Interviewer: The target is a rhodanese domain-containing protein from a Hyphomicrobiaceae bacterium: MSTTAQIPDRVHPQEAHKLMQDAGLVLIDIRTEGEWMRSGIAEGAITLTAAGPEFVEHVLELLGNDKTKPFALICASGNRSAHVQRFMQAHGFTQAVNVVEGMTGGFGAGPGWILRGLPTVPYHHRRTG

The starting design is a 63-residue minibinder: NKELIDKLFFSLMKFRNEVREYIVEEFEKEGISEEDLKIALYIFDKIFDKLFEIYEKIAKLLQ

Computed backbone of the complex, before any changes:
């Protein structure tokens, strides 16, 4: 086992949930409000749509102005969040993690947070931003 | 160039999100099955994967 191993770039939903419980991993749901209303959100997740450059500043604030603090990104299937992960890594967020399968899965993407039976809560009309 | 490159990323993401949401809403309104919707969104996502790949190459060239 290497002592220099970096934080995994990708985790499945059960791993993300365990890290939230055990290590306080920040989980950010980057989907749109319509998606949150339709499916609910992961319990303990922060809702923040990746829609504009302010997203970078908002994430930094959530991390206490520490770009090296680990955080995970989740979307519907893991596709959108993978692109945002790479973008954030290019901006110095070295511990950005992608939650594969996302909340609801997709064609060929696996079951996702919800079908794996992980905790969800309803989304109530909140504004992000 | 950094500010412009970042704006391009989020413009692309915003456009993707808006079109994708429109597809979901119209398919649900028309009663299209969830399985067919998932297939349509998979194809949509593959198209945008290529656009983000191009974005990343442009961003690297301009750094």
């Amino acid at each position: 086992m290497s002592t220099t191993a970096q934080i995994p770039d990708r985790v499945h939903p059960q791993e993300a949930h365990k890290l939230m419980q055990d290590a306080g991993l920040v989980l950010i749901d980057i989907r749109t409000e319509g998606e949150w209303m339709r499916s609910g959100i992961a319990e303990g997740a922060i809702t923040l749509t990746a829609a504009g450059p302010e997203f970078v500043e908002h994430v930094l604030e959530l991390l206490g102005n520490d770009k090296t603090k680990p955080f995970a990104l989740i979307c519907a299937s893991g596709n959108r969040s993978a692109h945002v992960q790479r973008f954030m890594q290019a901006h110095g967020f070295t511990q950005a993690v992608n939650v594969v399968e996302g909340m609801t899965g997709g064609f060929g993407a696996g079951p996702g947070w919800i079908l794996r039976g992980l905790p969800t809560v309803p989304y109530h009309h909140r504004r992000t931003g | 160039n950094k500010e412009l490159i970042d704006k391009l990323f989020f413009s692309l993401m915003k456009f993707r999100n808006e079109v994708r949401e429109y597809i979901v809403e119209e398919f649900e309104k028309e009663g299209i099955s969830e399985e067919d919707l998932k297939i349509a969104l998979y194809i949509f996502d593959k198209i945008f994967d290529k656009l983000f790949e191009i974005y990343e190459k442009i961003a690297k060239l301009l750094q």

Where do they meet?

Designer: The binder's first helix lies against the target's Ala50 loop and the helical stretch from Asn79 to His91. Its second helix meets that same stretch and the target's Phe107 loop. Every structure and binding verdict here is computed, not measured.

Interviewer: Is Phe9 to Val, in the binder's first helix, a gain-of-affinity replacement?

Designer: No, predicted affinity falls sharply. Phe9 rests against target His83, Val84 and Phe87, while valine reaches only His83. The binder shifts and loses contacts with target Asn79 and Phe107, suggesting that the ring helps seat it.

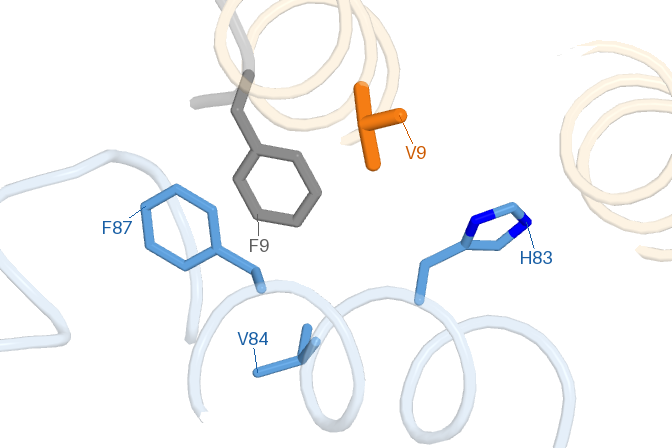
Phe9 to Val, with the old side chain gray, the new one orange, and target His83, Val84 and Phe87 blue. The close-ups each come from a single predicted structure, whose polar contacts are dashed; some don't hold up in repeat predictions, and the text doesn't count them.

Interviewer: Pick the word for the Lys2 to Glu mutant's binding: stronger or weaker?

Designer: Neither; it is predicted to be about equal. Lys2, at the binder's tip, only grazes target His91, and glutamate has no lasting contact.

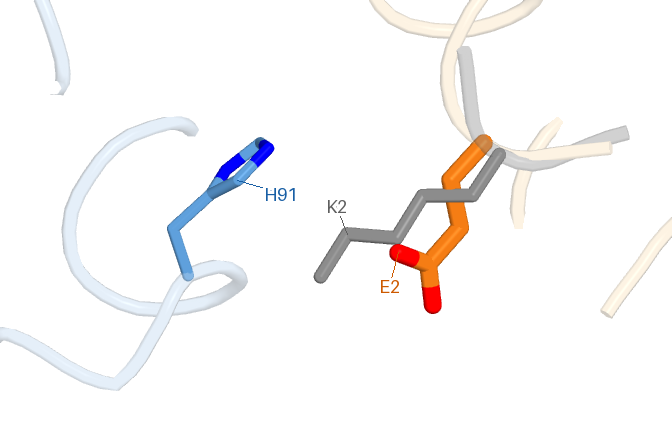
Lys2 to Glu, with target His91.

Interviewer: With Glu28 to Tyr, would you call the binder stronger or weaker?

Designer: Comparable, as modelled. This first-helix position goes from no stable contact to brushing target Arg38, probably too little to matter.

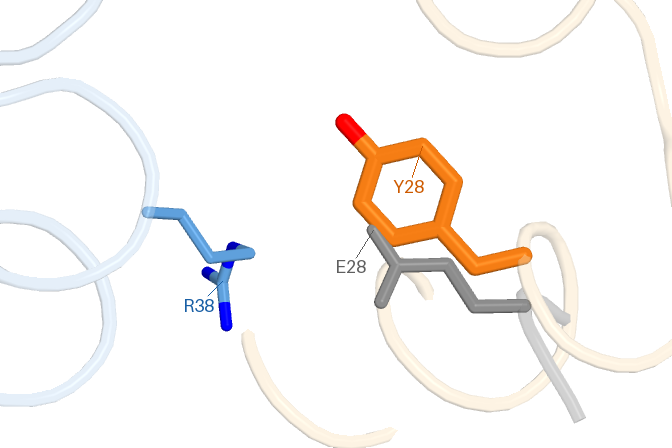
Glu28 to Tyr, with target Arg38.

Interviewer: What consequence does Arg20 to His have for binding?

Designer: Predicted binding becomes much stronger, and this mutant becomes the parent sequence. Neither side chain holds a steady target contact here, so direct contacts don't explain the gain. Nearby on the first helix, Asn17 gains a hydrogen bond to target Arg80, while Arg16 loses its bond to target Asn79.

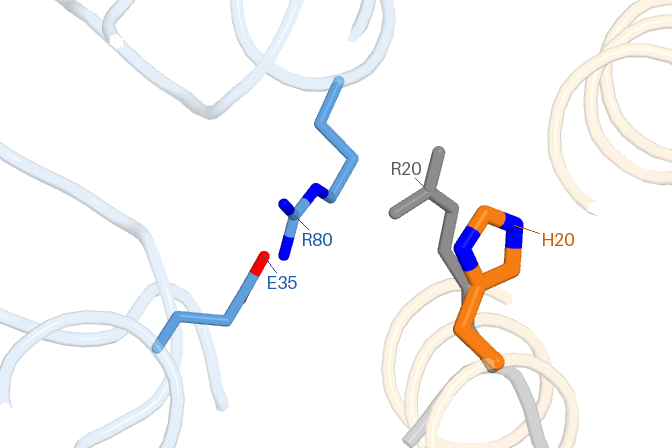
Arg20 to His, with target Glu35 and Arg80.

Interviewer: Does Arg16 to Gln raise affinity?

Designer: Yes, predicted affinity improves. Arg16 puts a positive charge beside target Arg80. Neutral glutamine keeps that contact, presumably without the repulsion, and hydrogen-bonds to target Asn79. Binder Met13 also gains contact with target Ala50 and Val84, and Asn17 bonds to the Ala50 backbone. The parent sequence now carries both Gln16 and His20.

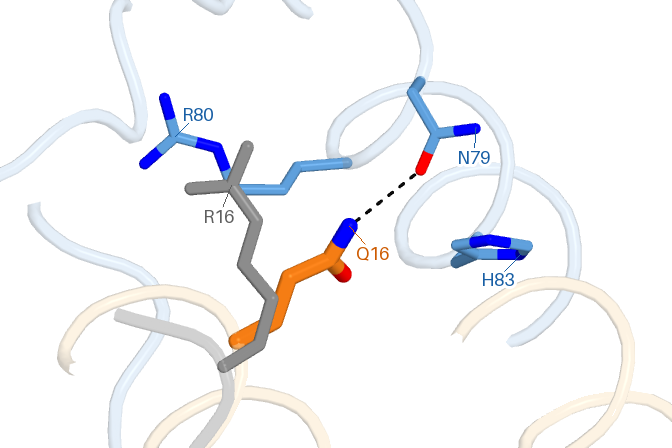
Arg16 to Gln, with target Asn79, Arg80 and His83.

Interviewer: Stronger or weaker for Asp45 to Leu, in the second helix?

Designer: Weaker, by prediction. Both residues touch target Asn79, but binder His20 loses a contact with target Arg80 that it makes in the current parent sequence. A greasy side chain may suit the polar Asn79 poorly.

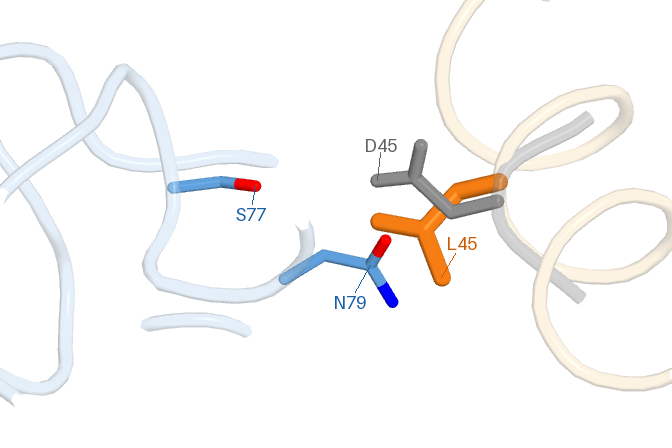
Asp45 to Leu, with target Ser77 and Asn79.

Interviewer: Would Glu56 to Gly make a stronger or weaker binder?

Designer: Neither; computed binding is comparable. The second helix loses its salt bridge to target Arg86, which apparently contributes little.

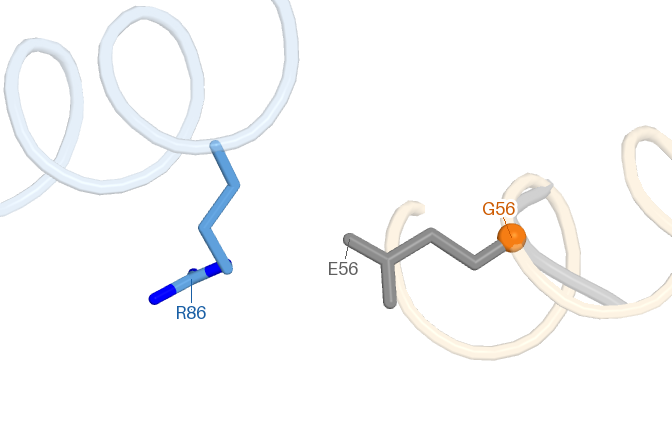
Glu56 to Gly, with target Arg86.

Interviewer: What does Asp45 to Asn do to binding?

Designer: Predicted binding is essentially unchanged. Asparagine still meets target Asn79, though binder Met13 slips off target Ala50. Set beside leucine, this suggests that polarity matters more than charge here.

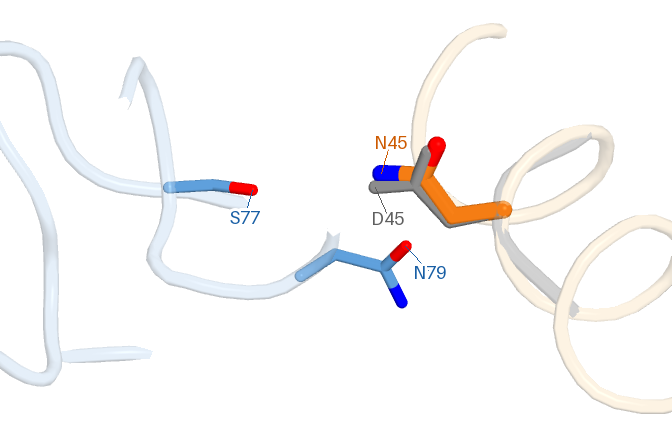
Asp45 to Asn, with target Ser77 and Asn79.

Interviewer: Is Glu56 to Val a gain in affinity?

Designer: No, modelled affinity holds level. As with glycine, the salt bridge to target Arg86 disappears at no evident cost.

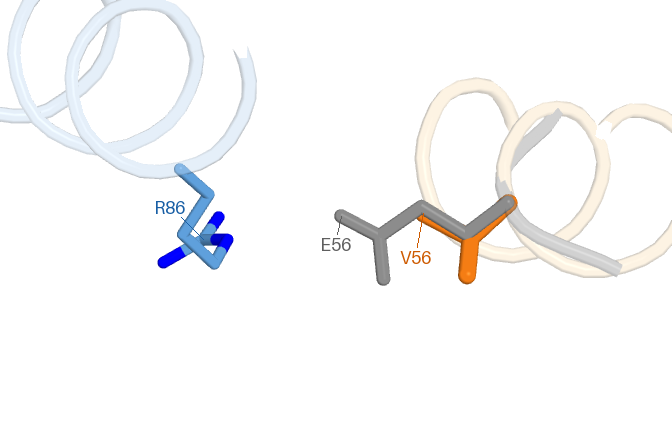
Glu56 to Val, with target Arg86.

Interviewer: Which word fits Met13 to Tyr, stronger or weaker?

Designer: Weaker, in the prediction. Tyrosine keeps methionine's contacts with target Ala50, Arg80 and Val84, and reaches Ile30, bonding to its backbone. But binder Asn17 loses its hydrogen bond to Ala50, and His20 parts from target Glu35. The rigid ring may gain its reach by displacing its first-helix neighbours.

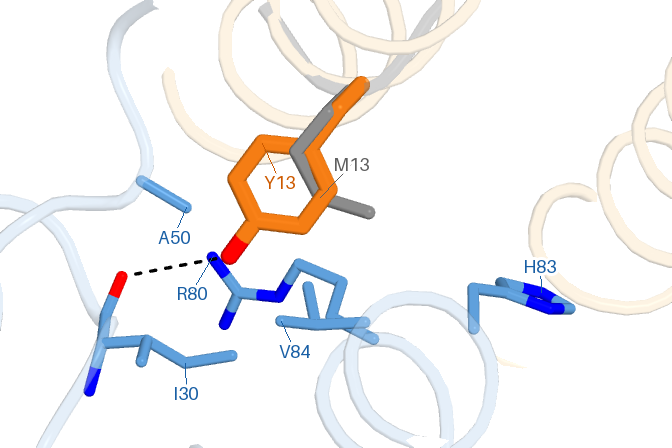
Met13 to Tyr, with target Ile30, Ala50, Arg80, His83 and Val84.

Interviewer: If Lys38 to Asn were made, would the binder be stronger or weaker?

Designer: Neither; it is expected to be comparable. This second-helix position stays against target Gly106 and Phe107 but loses its hydrogen bond to the Thr104 backbone. A new bond from binder Asp45 to target Ser77 may compensate.

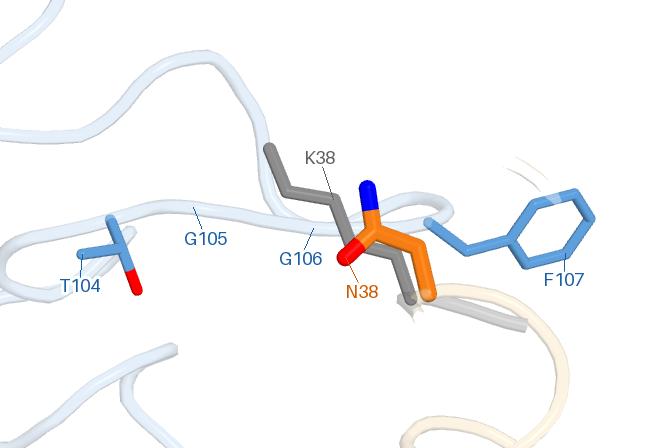
Lys38 to Asn, with target Thr104, Gly105, Gly106 and Phe107.

Interviewer: How does Tyr42 to Phe affect binding?

Designer: No real change is predicted. Either ring leans from the second helix onto target Phe107, so the hydroxyl seems dispensable.

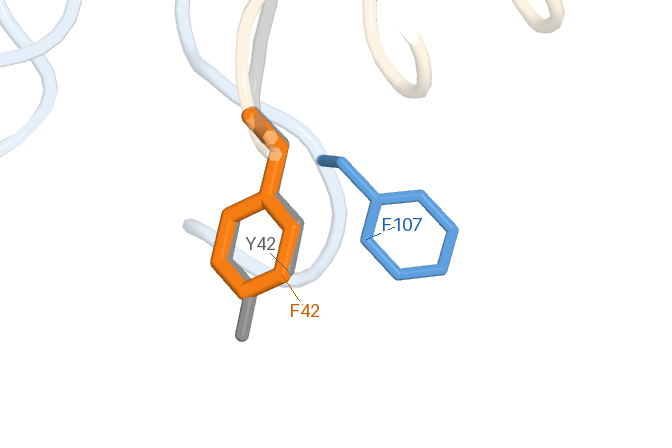
Tyr42 to Phe, with target Phe107.

Interviewer: Does Lys2 to Phe improve affinity?

Designer: No, computed affinity is about the same. The faint touch on target His91 goes, the ring finds no steady partner, and binder Met13 loses contact with target Ala50.

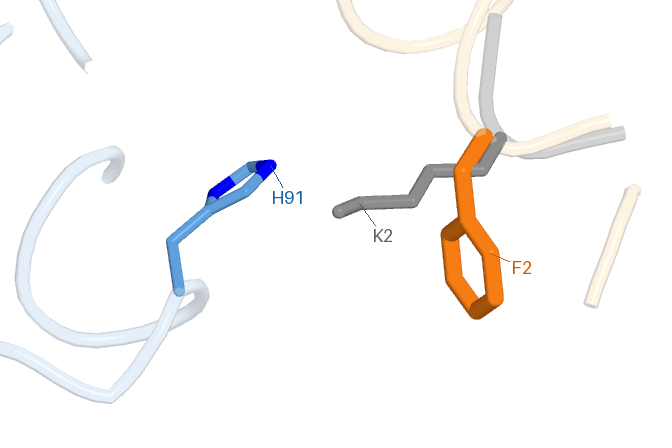
Lys2 to Phe, with target His91.

Interviewer: Choose a word for Lys2 to Ile: stronger or weaker?

Designer: Neither, as predicted. Like lysine, isoleucine only skims target His91, which fits a position on the fringe of the interface.

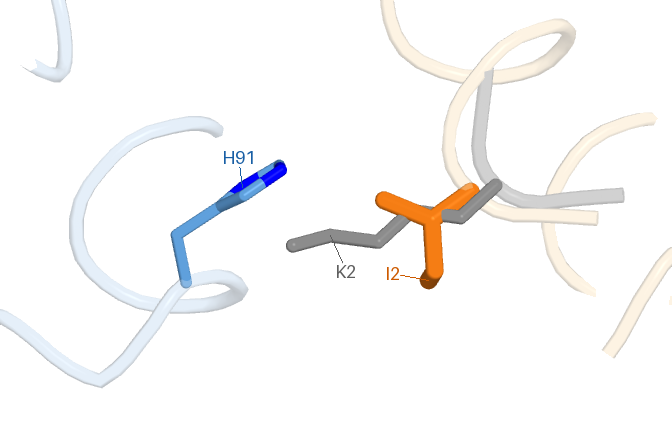
Lys2 to Ile, with target His91.

Interviewer: Would you call the Phe9 to Thr mutant a stronger or weaker binder?

Designer: Weaker, as modelled. Small, polar threonine keeps target Phe87 but loses His83 and Val84. Binder Phe10 comes away from target Ala50 and Phe55, and Met13 from Ala50. New contacts by binder Asp6, Met13 and Asp49 apparently cannot make up for that.

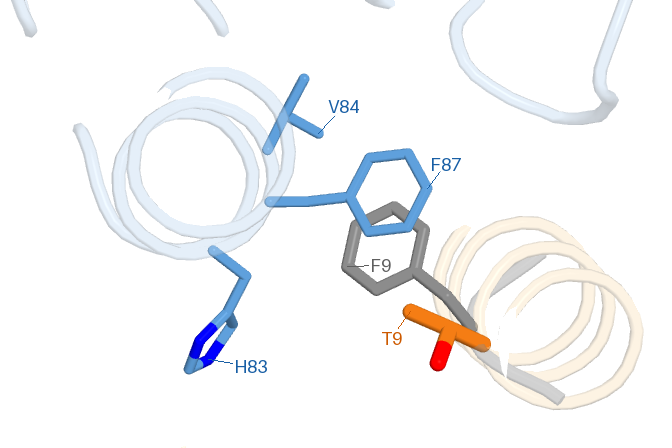
Phe9 to Thr, with target His83, Val84 and Phe87.

Interviewer: What is the consequence of Phe52 to Gln?

Designer: Predicted binding stays much the same. Glutamine preserves this second-helix contact with target His83, so a ring seems unnecessary, although binder Met13 loses target Ala50.

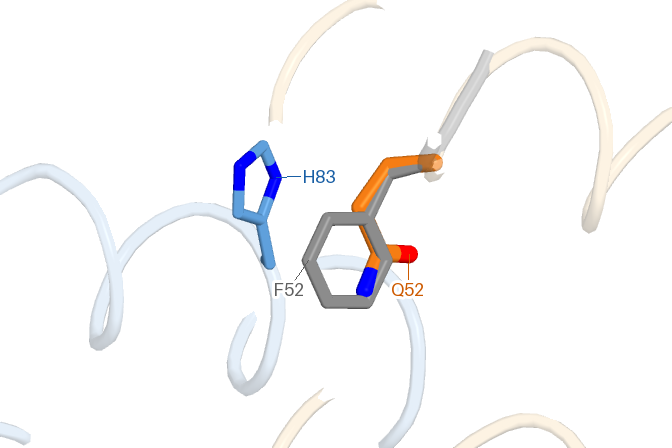
Phe52 to Gln, with target His83.

Interviewer: Is Asn17 to Ser a gain-of-affinity replacement?

Designer: No, expected affinity is about unchanged. The shorter serine gives up target Thr32 and the bond to the Ala50 backbone, but keeps the hydrogen bond to Arg80, which may be enough.

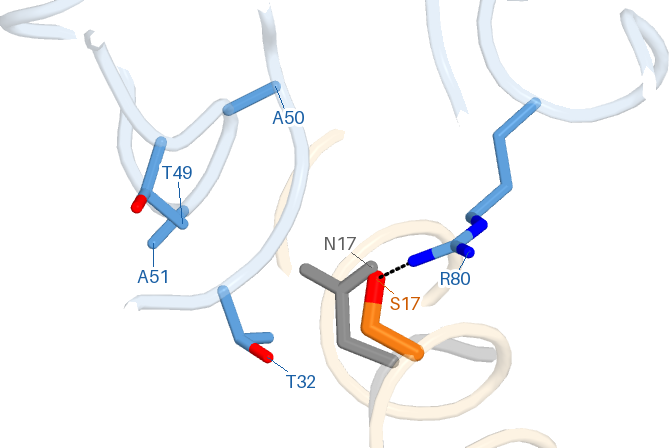
Asn17 to Ser, with target Thr32, Thr49, Ala50, Ala51 and Arg80.

Interviewer: Stronger or weaker for Phe52 to Tyr?

Designer: About equal, by prediction. Both rings lie against target His83, and the added hydroxyl gains no bond to the target.

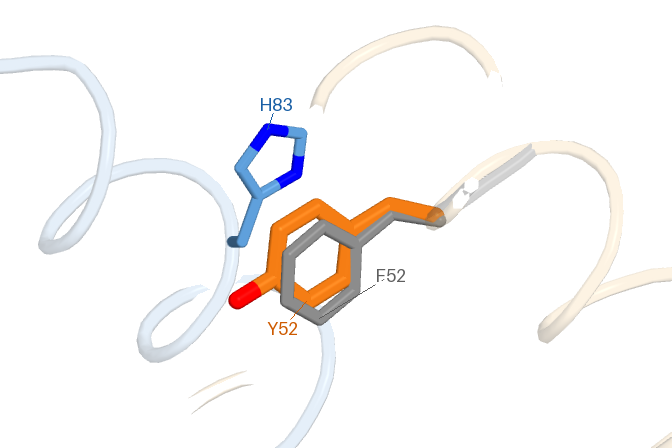
Phe52 to Tyr, with target His83.

Interviewer: Would Phe9 to Ile give a stronger or weaker binder?

Designer: A weaker one is predicted. Isoleucine retains target Phe87 but not His83 or Val84, and binder Phe10 loses target Ala50, Ala51 and Phe55. Binder Met13 and Asp49 pick up target Phe87 and His83, respectively. Being hydrophobic seems insufficient here without phenylalanine's reach and flat face.

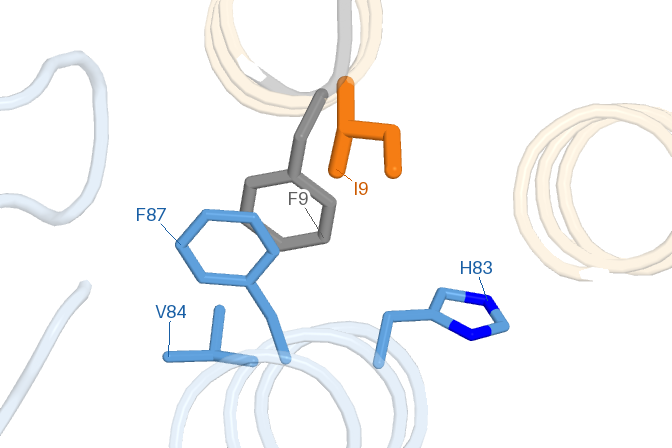
Phe9 to Ile, with target His83, Val84 and Phe87.

Interviewer: Which design comes out best overall?

Designer: The parent sequence carrying Arg20 to His and Arg16 to Gln: NKELIDKLFFSLMKFQNEVHEYIVEEFEKEGISEEDLKIALYIFDKIFDKLFEIYEKIAKLLQ

It is predicted to bind far better than the start, with a confidently modelled interface. His20 hydrogen-bonds to target Glu35 and rests against Arg80. Binder Glu21 bonds to target Thr32 and forms a salt bridge with Arg38, despite lying near the like-charged Glu35. Binder Val24 also touches Arg38.

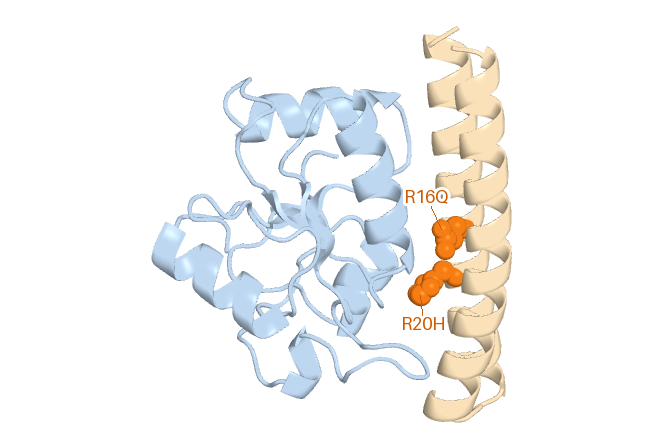
The final complex, with the target pale blue, the binder pale orange, and the changed side chains, Gln16 and His20, as orange spheres.

Interviewer: So what does this target want from a binder?

Designer: The predictions favor a hydrophobic centre on the first helix: Phe9 against target His83, Val84 and Phe87, with flexible Met13 alongside. Phe10 covers the target's Ala50 loop, though no mutant tests it directly. Around target Arg80, they favor polar, largely neutral side chains: Gln16, His20, and asparagine or serine at 17.

On the second helix, they favor aspartate or asparagine at 45, beside target Asn79, and accept either tyrosine or phenylalanine at 42, against target Phe107. Asp49, also untested, hydrogen-bonds to target Asn79 and His83. Binder positions 2, 28, 38, 52 and 56 tolerate the replacements tried, without gain. The predictions argue against smaller, branched side chains at 9, tyrosine at 13, leucine at 45, and arginine at 16 or 20.